# Fitting a minibinder to the sheet of a cupin protein

The surface this binder covers is a largely hydrophobic face of β-strands, with charged residues at its rim. It belongs to a cupin type-2 domain-containing protein from Chloroflexota. Structures and outcomes here are all computed rather than measured, with each effect resting on how a model rates the predicted interface.

Target: MVHCTLSPGSISQAVRHKSVEELWFIIQGSGQFWRKNANDSTIVKIAKGTSLNIPKNVDFQFRNDGNIELVAIIVTIPPWPGNNEAITSKGPWEVRNLQ

Starting binder: GFFDFDDDDDVLFQFPEPTNKEDARRMLLLAKQMIRYAEEYIESSDDDDEYIEDYRNAVKNFRKFERKLEKFLANN

Predicted complex (target, then binder):
């Protein structure tokens, strides 16, 4: 998974990945990014130029607070294994799928 | 933070900070993957592609991130 978009006002499903670590690089838009491990829960603002990593088994959720597409480049180690990697979790925001 | 860069005039690049050597090694692998993907995108895209400058900036700034991670690993 290398190119991710989220429409204005949308909020992603909170998930965690069971085997991969990710590096995100925001190239367009703005919003908020939540991450939680066993000990810590953080929300940070994201914008063009923001990079962050998501270790395996860390819950995350992100949202587009702007009026243009939120666009990110995402890489993983190891390579994305396909189905059943993402596990649904509970985040601070309700999912919102806007078009 | 650890790897905030001013690139050109307008954009502050903010990178994650490693917590220990193992974390830095994983980040280094991820940074190399990001650079490789961005280089492949640039090579396969027209010069007027919508995101081409963003990918060029990614290569430039992730190379800087790479160098800082390598220095961290050598010193810790």
């Amino acid at each position: 998974m290398v190119h991710c978009t989220l429409s204005p006002g949308s909020i992603s499903q909170a998930v965690r990945h069971k085997s991969v670590e990710e590096l995100w690089f925001i190239i367009q838009g703005s919003g908020q990014f939540w991450r939680k491990n066993a000990n810590d829960s953080t929300i940070v603002k994201i914008a063009k130029g923001t990079s962050l990593n998501i270790p395996k088994n860390v819950d995350f959720q992100f949202r587009n607070d702007g009026n243009i597409e939120l666009v990110a480049i995402i890489v993983t180690i190891p390579p994305w294994p396909g189905n059943n990697e993402a596990i649904t979790s509970k985040g601070p925001w309700e999912v919102r799928n806007l078009q | 933070g650890f790897f905030d860069f001013d690139d050109d005039d307008d954009v502050l690049f903010q990178f994650p900070e490693p917590t220990n050597k193992e974390d830095a090694r994983r980040m280094l692998l991820l940074a190399k993957q990001m650079i490789r993907y961005a280089e492949e995108y640039i090579e396969s895209s027209d010069d007027d592609d919508e995101y081409i400058e963003d990918y060029r900036n990614a290569v430039k700034n992730f190379r800087k991130f790479e160098r800082k991670l390598e220095k961290f690993l050598a010193n810790n």

The binder lays two helices across target L23, F25, I73 and V75, and pairs a strand with target G49 and S51. Residue numbers belong to the binder unless marked as the target's.

## The helices over the sheet

What does Q33->P + Y37->F + E50->D + A58->L do to the starting design?

Prediction: Affinity is expected to fall sharply. No reliable complex emerges. Originally, Q33 lies against target V75, Y37 against target I73 and A58 against target F25. Proline may disrupt the first helix, though the other changes could share the blame.

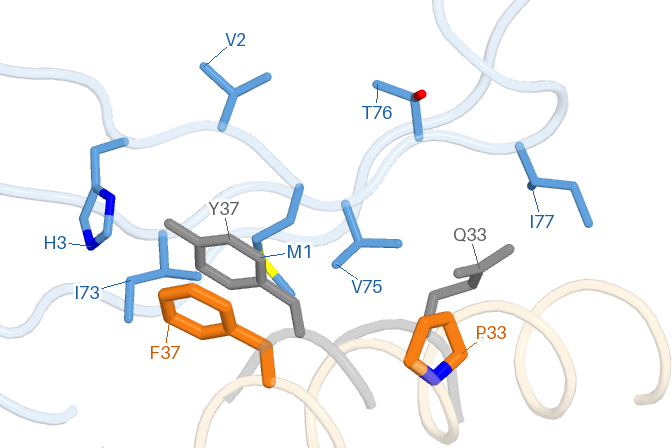
Y37->F and Q33->P near target H3, I73 and V75, with old side chains gray, new ones orange and target residues blue. Each close-up shows one of several predicted models, with close polar atoms joined by dashes; the text goes by what most predictions agree on, which may be fewer bonds.

How does the starting design, still the best so far, respond to F13->L + F15->A + L29->I + L30->V?

Prediction: The set is predicted to be very harmful. The model cannot place the binder with confidence. L30 normally nestles among target E21, E22, L23, V75, T76 and I77, and a shorter valine may underfill that site. Both phenylalanines, which cover target F25, G49 and S51 between them, also shrink.

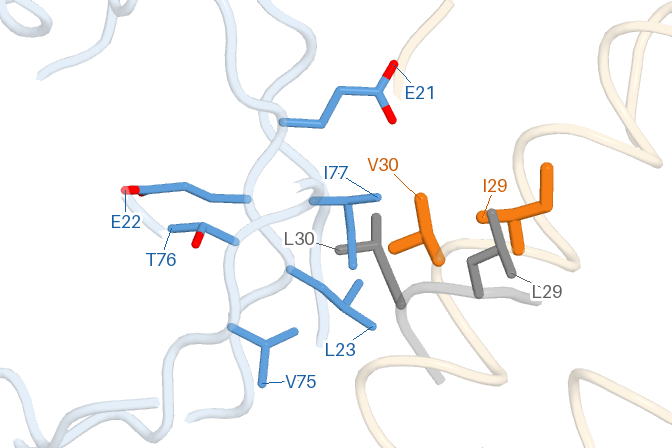
L30->V and L29->I near target L23, V75 and I77.

What follows from L12->S + P16->H + R26->A + L30->I?

Prediction: Predicted affinity is much lower. The binding position is uncertain. Alanine cannot keep the salt bridge from R26 to target E21, and the proline resting on target S51 and L52 is gone. Isoleucine matches leucine in size, but its branching may fit position 30 less well.

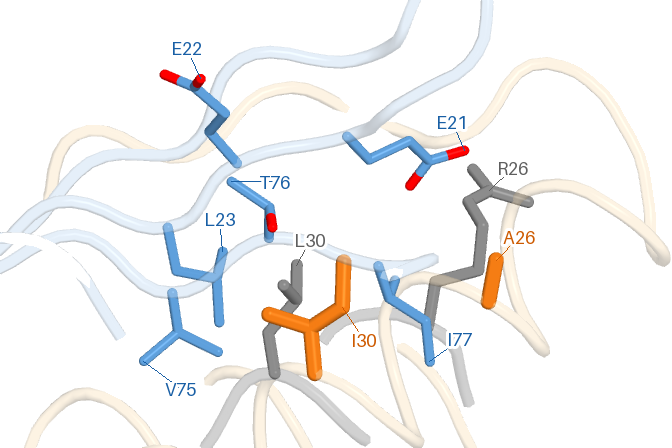
L30->I and R26->A near target E21, L23 and I77.

What is the effect of L30->M + F62->T?

Prediction: This pair is expected to reduce affinity greatly. M30 keeps most of leucine's neighbors, losing target T76. The small, polar T62 gives up phenylalanine's packing on target L23, F25 and S51, plausibly leaving a gap. Q14 also loses its backbone hydrogen bond to target G49.

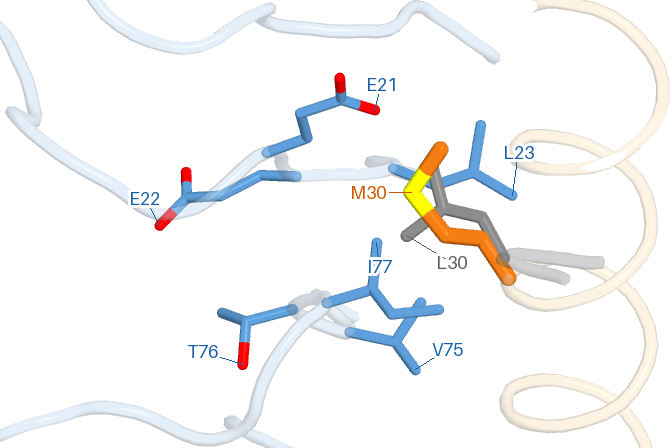
L30->M near target L23, V75 and T76.

How does F13->Q + Q14->V + L29->A + L30->V fare?

Prediction: A large loss of affinity is predicted. With no dependable arrangement to inspect, the cause is open. Shortening both leucines probably weakens the cover over target I77, which each touches in the starting design.

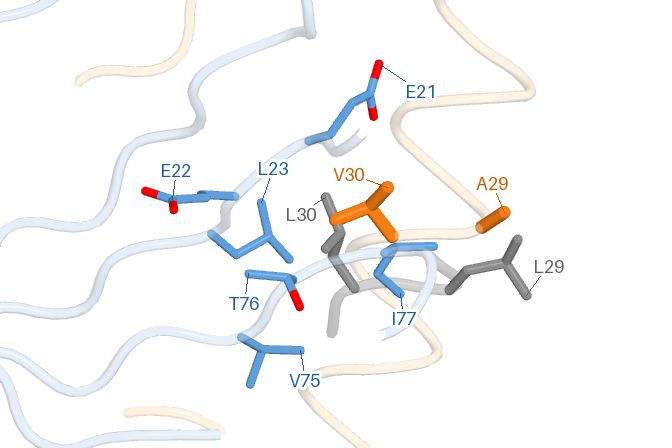
L30->V and L29->A near target V75, T76 and I77.

What happens with V11->W + M34->V?

Prediction: These changes are predicted to do serious harm. The binder finds no convincing placement. The long, flexible M34 spans target L23, F25, I73 and V75, a reach valine probably lacks. Tryptophan also adds bulk where V11 meets target K48.

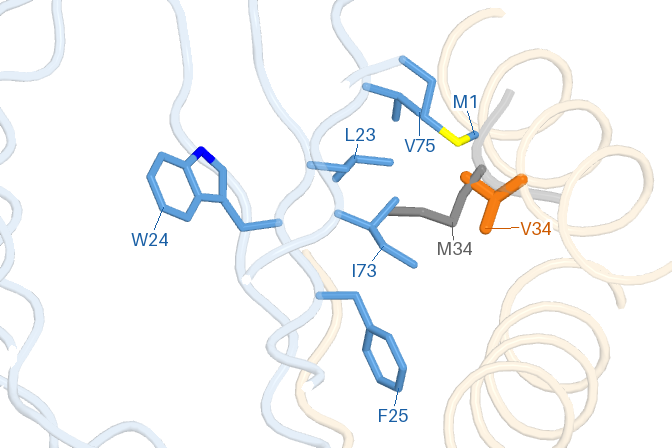
M34->V near target L23, F25, I73 and V75.

## The paired strand and neighboring sites

What comes of F13->Q + Q14->V + D47->E + E50->K?

Prediction: Predicted affinity is lower. Q13 trades packing on target F25 and G49 for a hydrogen bond to target S51. V14 packs against target V44 and L52 and keeps the backbone bond to target S51, but not to target G49. P16 loses its contacts, suggesting the strand has slipped. In the binder's loop, E47 makes no lasting contact and K50 only grazes target Q28.

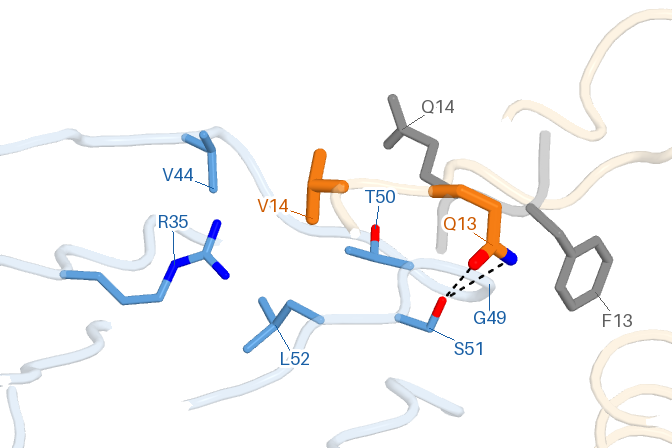
Q14->V and F13->Q near target V44, G49, S51 and L52, with the old binder laid onto the new pose.

Where does L12->F + R26->M + L30->F + Y37->F lead?

Prediction: Far weaker binding is expected. The modelled complex is unreliable. Methionine has no charge to offer target E21, and a rigid ring at position 30 may crowd the space beside target L23 and V75.

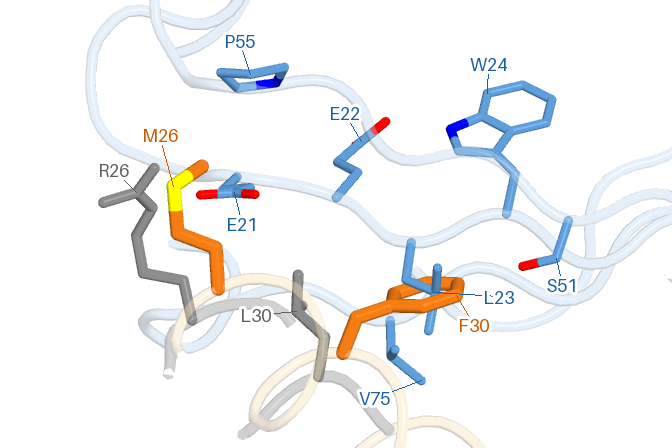
L30->F and R26->M near target E21, L23 and V75, with the variant laid onto the earlier design's pose.

What does F15->H + F62->W do?

Prediction: The pair is predicted to be strongly harmful. H15 gains hydrogen bonds to target S51 and the backbone of target N53, while W62 still touches target L23 and F25. However, the binder shifts, F13 leaves target F25 and G49, and Q14 loses its bond to target G49. The new bonds apparently do not repay that rearrangement.

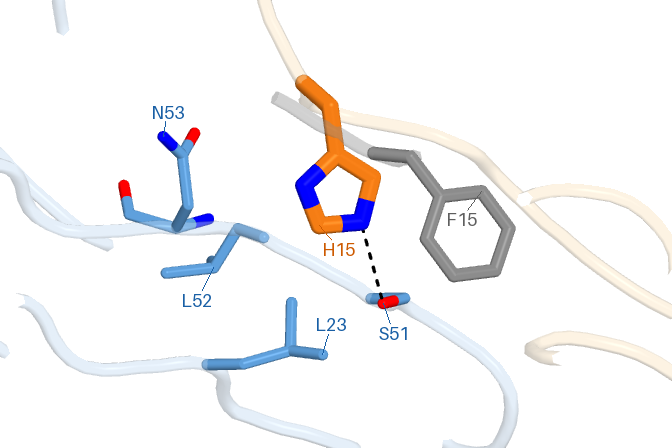
F15->H near target L23, S51, L52 and N53, with the old binder laid onto the new pose.

## The center and rim of the helical contact

How does L29->I + A31->V + M34->W + F62->V compare with the best design so far, still the starting one?

Prediction: Its predicted affinity is far lower. No trustworthy pose appears. Tryptophan may be too broad for methionine's place over target L23 and F25. The other changes all put β-branched residues, which tend to suit helices poorly, into the helical core.

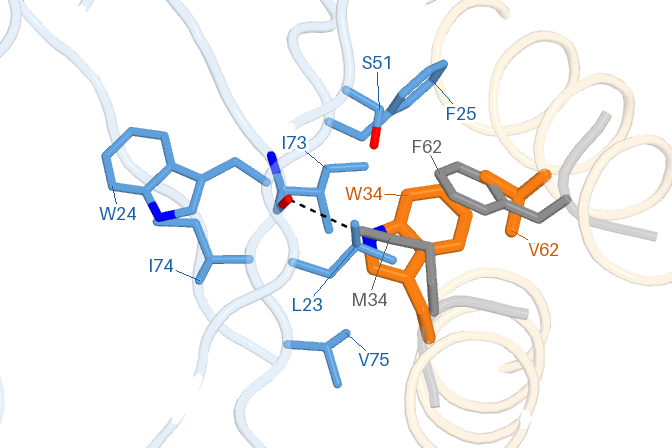
M34->W and F62->V near target L23, F25, I73 and V75.

What results from L29->K + Y51->K?

Prediction: The lysines are expected to reduce affinity severely. The binder's location becomes uncertain. L29 ordinarily covers target I77, and Y51 lies on target H3 and I27. Charged side chains are probably poor substitutes against those isoleucines.

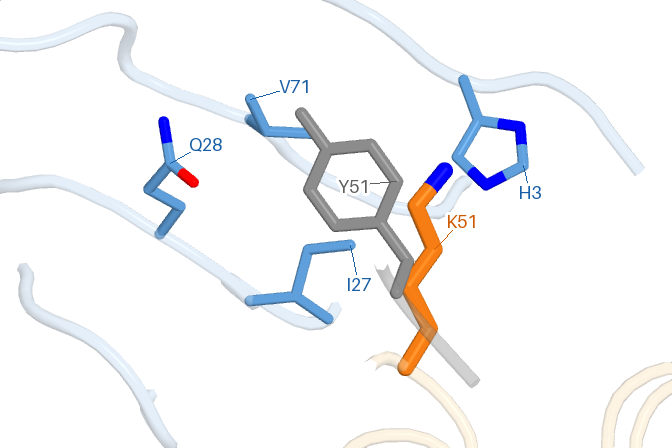
Y51->K near target H3, I27 and V71.

What is the outcome of L12->T + Y55->E?

Prediction: This combination is predicted to be harmful. Position 12 only brushes target K48 and G49 either way. E55 gains a hydrogen bond to target H3 but gives up tyrosine's packing on target I73, the likelier source of the loss.

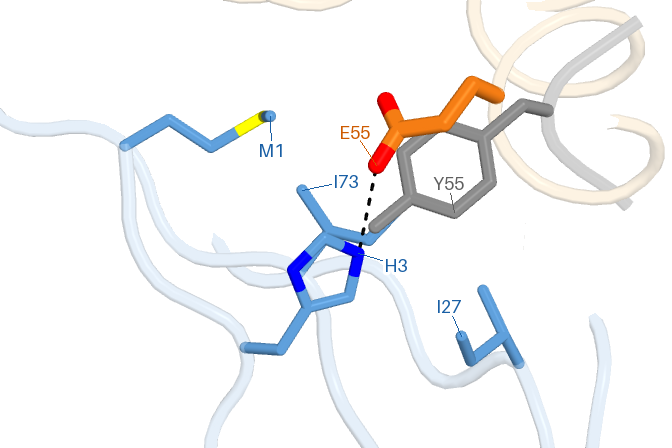
Y55->E near target H3, I27 and I73.

What about L12->M + M34->I?

Prediction: Expected affinity drops steeply. M12 makes no stable contact. I34 keeps target L23 and V75 but no longer reaches target F25 or I73, which suggests that length matters here as well as hydrophobicity.

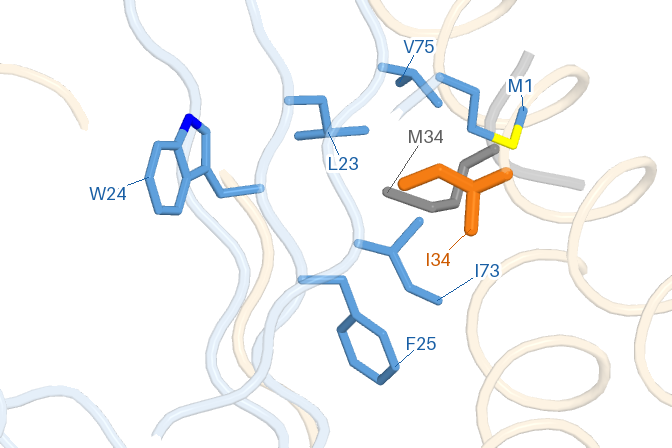
M34->I near target L23, F25, I73 and V75.

How does R26->Y + L30->Y + Y51->S + F62->I turn out?

Prediction: A major reduction in affinity is predicted. The model settles on no clear complex. The design forfeits the salt bridge to target E21 and the ring over target I27, and may overfill the L30 site. These effects cannot be separated.

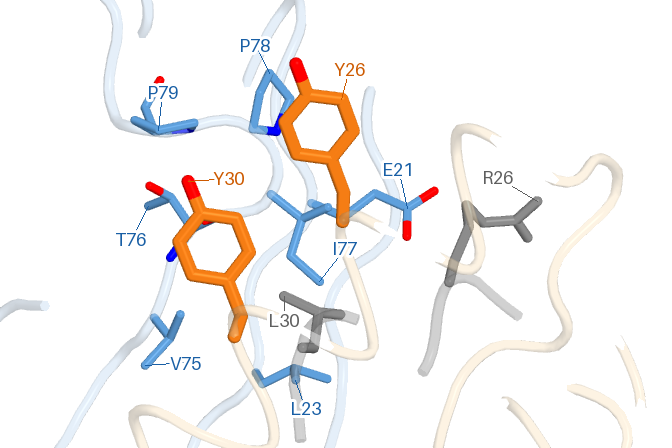
L30->Y and R26->Y near target E21, L23 and I77.

## Around target F25 and V75

What does F13->Q + Q14->V + M27->F + N57->L bring?

Prediction: These changes are expected to enhance affinity. F27 packs on target N53, which methionine only skimmed, and L57 reaches target F25, where asparagine made no steady contact. F15 also meets target F25. Q13 has no lasting partner, and V14 keeps the backbone bond to target S51. The same strand changes fared worse with other companions, so the added packing at 27 and 57 plausibly helps, though neither is tested alone. This becomes the best design so far.

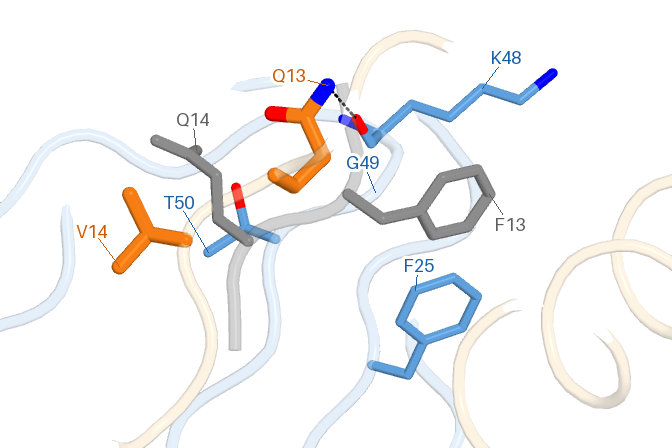
Q14->V and F13->Q near target F25, K48, G49 and T50.

On that design, what does Q33->E + F62->L do?

Prediction: Predicted affinity is higher. E33 stays on target V75 and trades a hydrogen bond to the backbone of target T76 for packing on target M1. L62 touches only target F25, and L57 loses that contact. Meanwhile V14 regains the backbone bond to target G49, L30 returns to target E22 and M34 reaches target W24. Leucine may let the binder seat more closely, but the credit belongs to the pair. Both changes are kept.

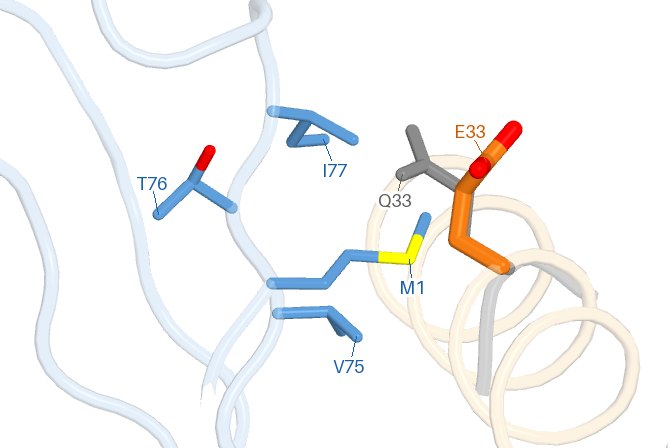
Q33->E near target M1, V75, T76 and I77.

## What the target asks of a binder

The best design overall carries F13->Q + Q14->V + M27->F + Q33->E + N57->L + F62->L. Its interface is modelled with confidence, and its predicted affinity is far above that of the start.

Final binder: GFFDFDDDDDVLQVFPEPTNKEDARRFLLLAKEMIRYAEEYIESSDDDDEYIEDYRLAVKNLRKFERKLEKFLANN

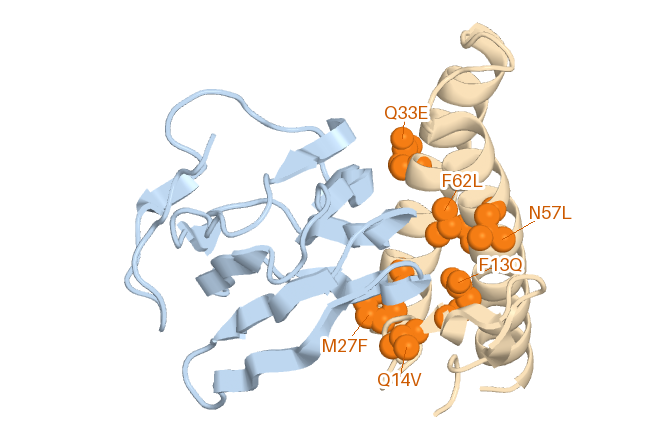
The whole final complex, with the target pale blue, the binder pale orange and side chains that differ from the start as orange spheres.

The predictions favor leucine at 30 and a long, flexible methionine at 34 over the target's hydrophobic center. Every design replacing either fares far worse, although always with other changes present. Around them, they favor R26 paired with target E21, L29 on target I77, and tyrosines at 37, 51 and 55 covering target H3, I27 and I73.

At the sheet's edge, the favored arrangement bonds the backbone of residue 14 to target G49 and S51, with F15 and P16 packed alongside and F27 against target N53. Position 62 appears to need a hydrophobic side chain on target F25, and leucine serves.

The predictions argue against β-branched or aromatic residues at 30 and 34, proline within the first helix, and trading hydrophobic cover for charges or isolated hydrogen bonds.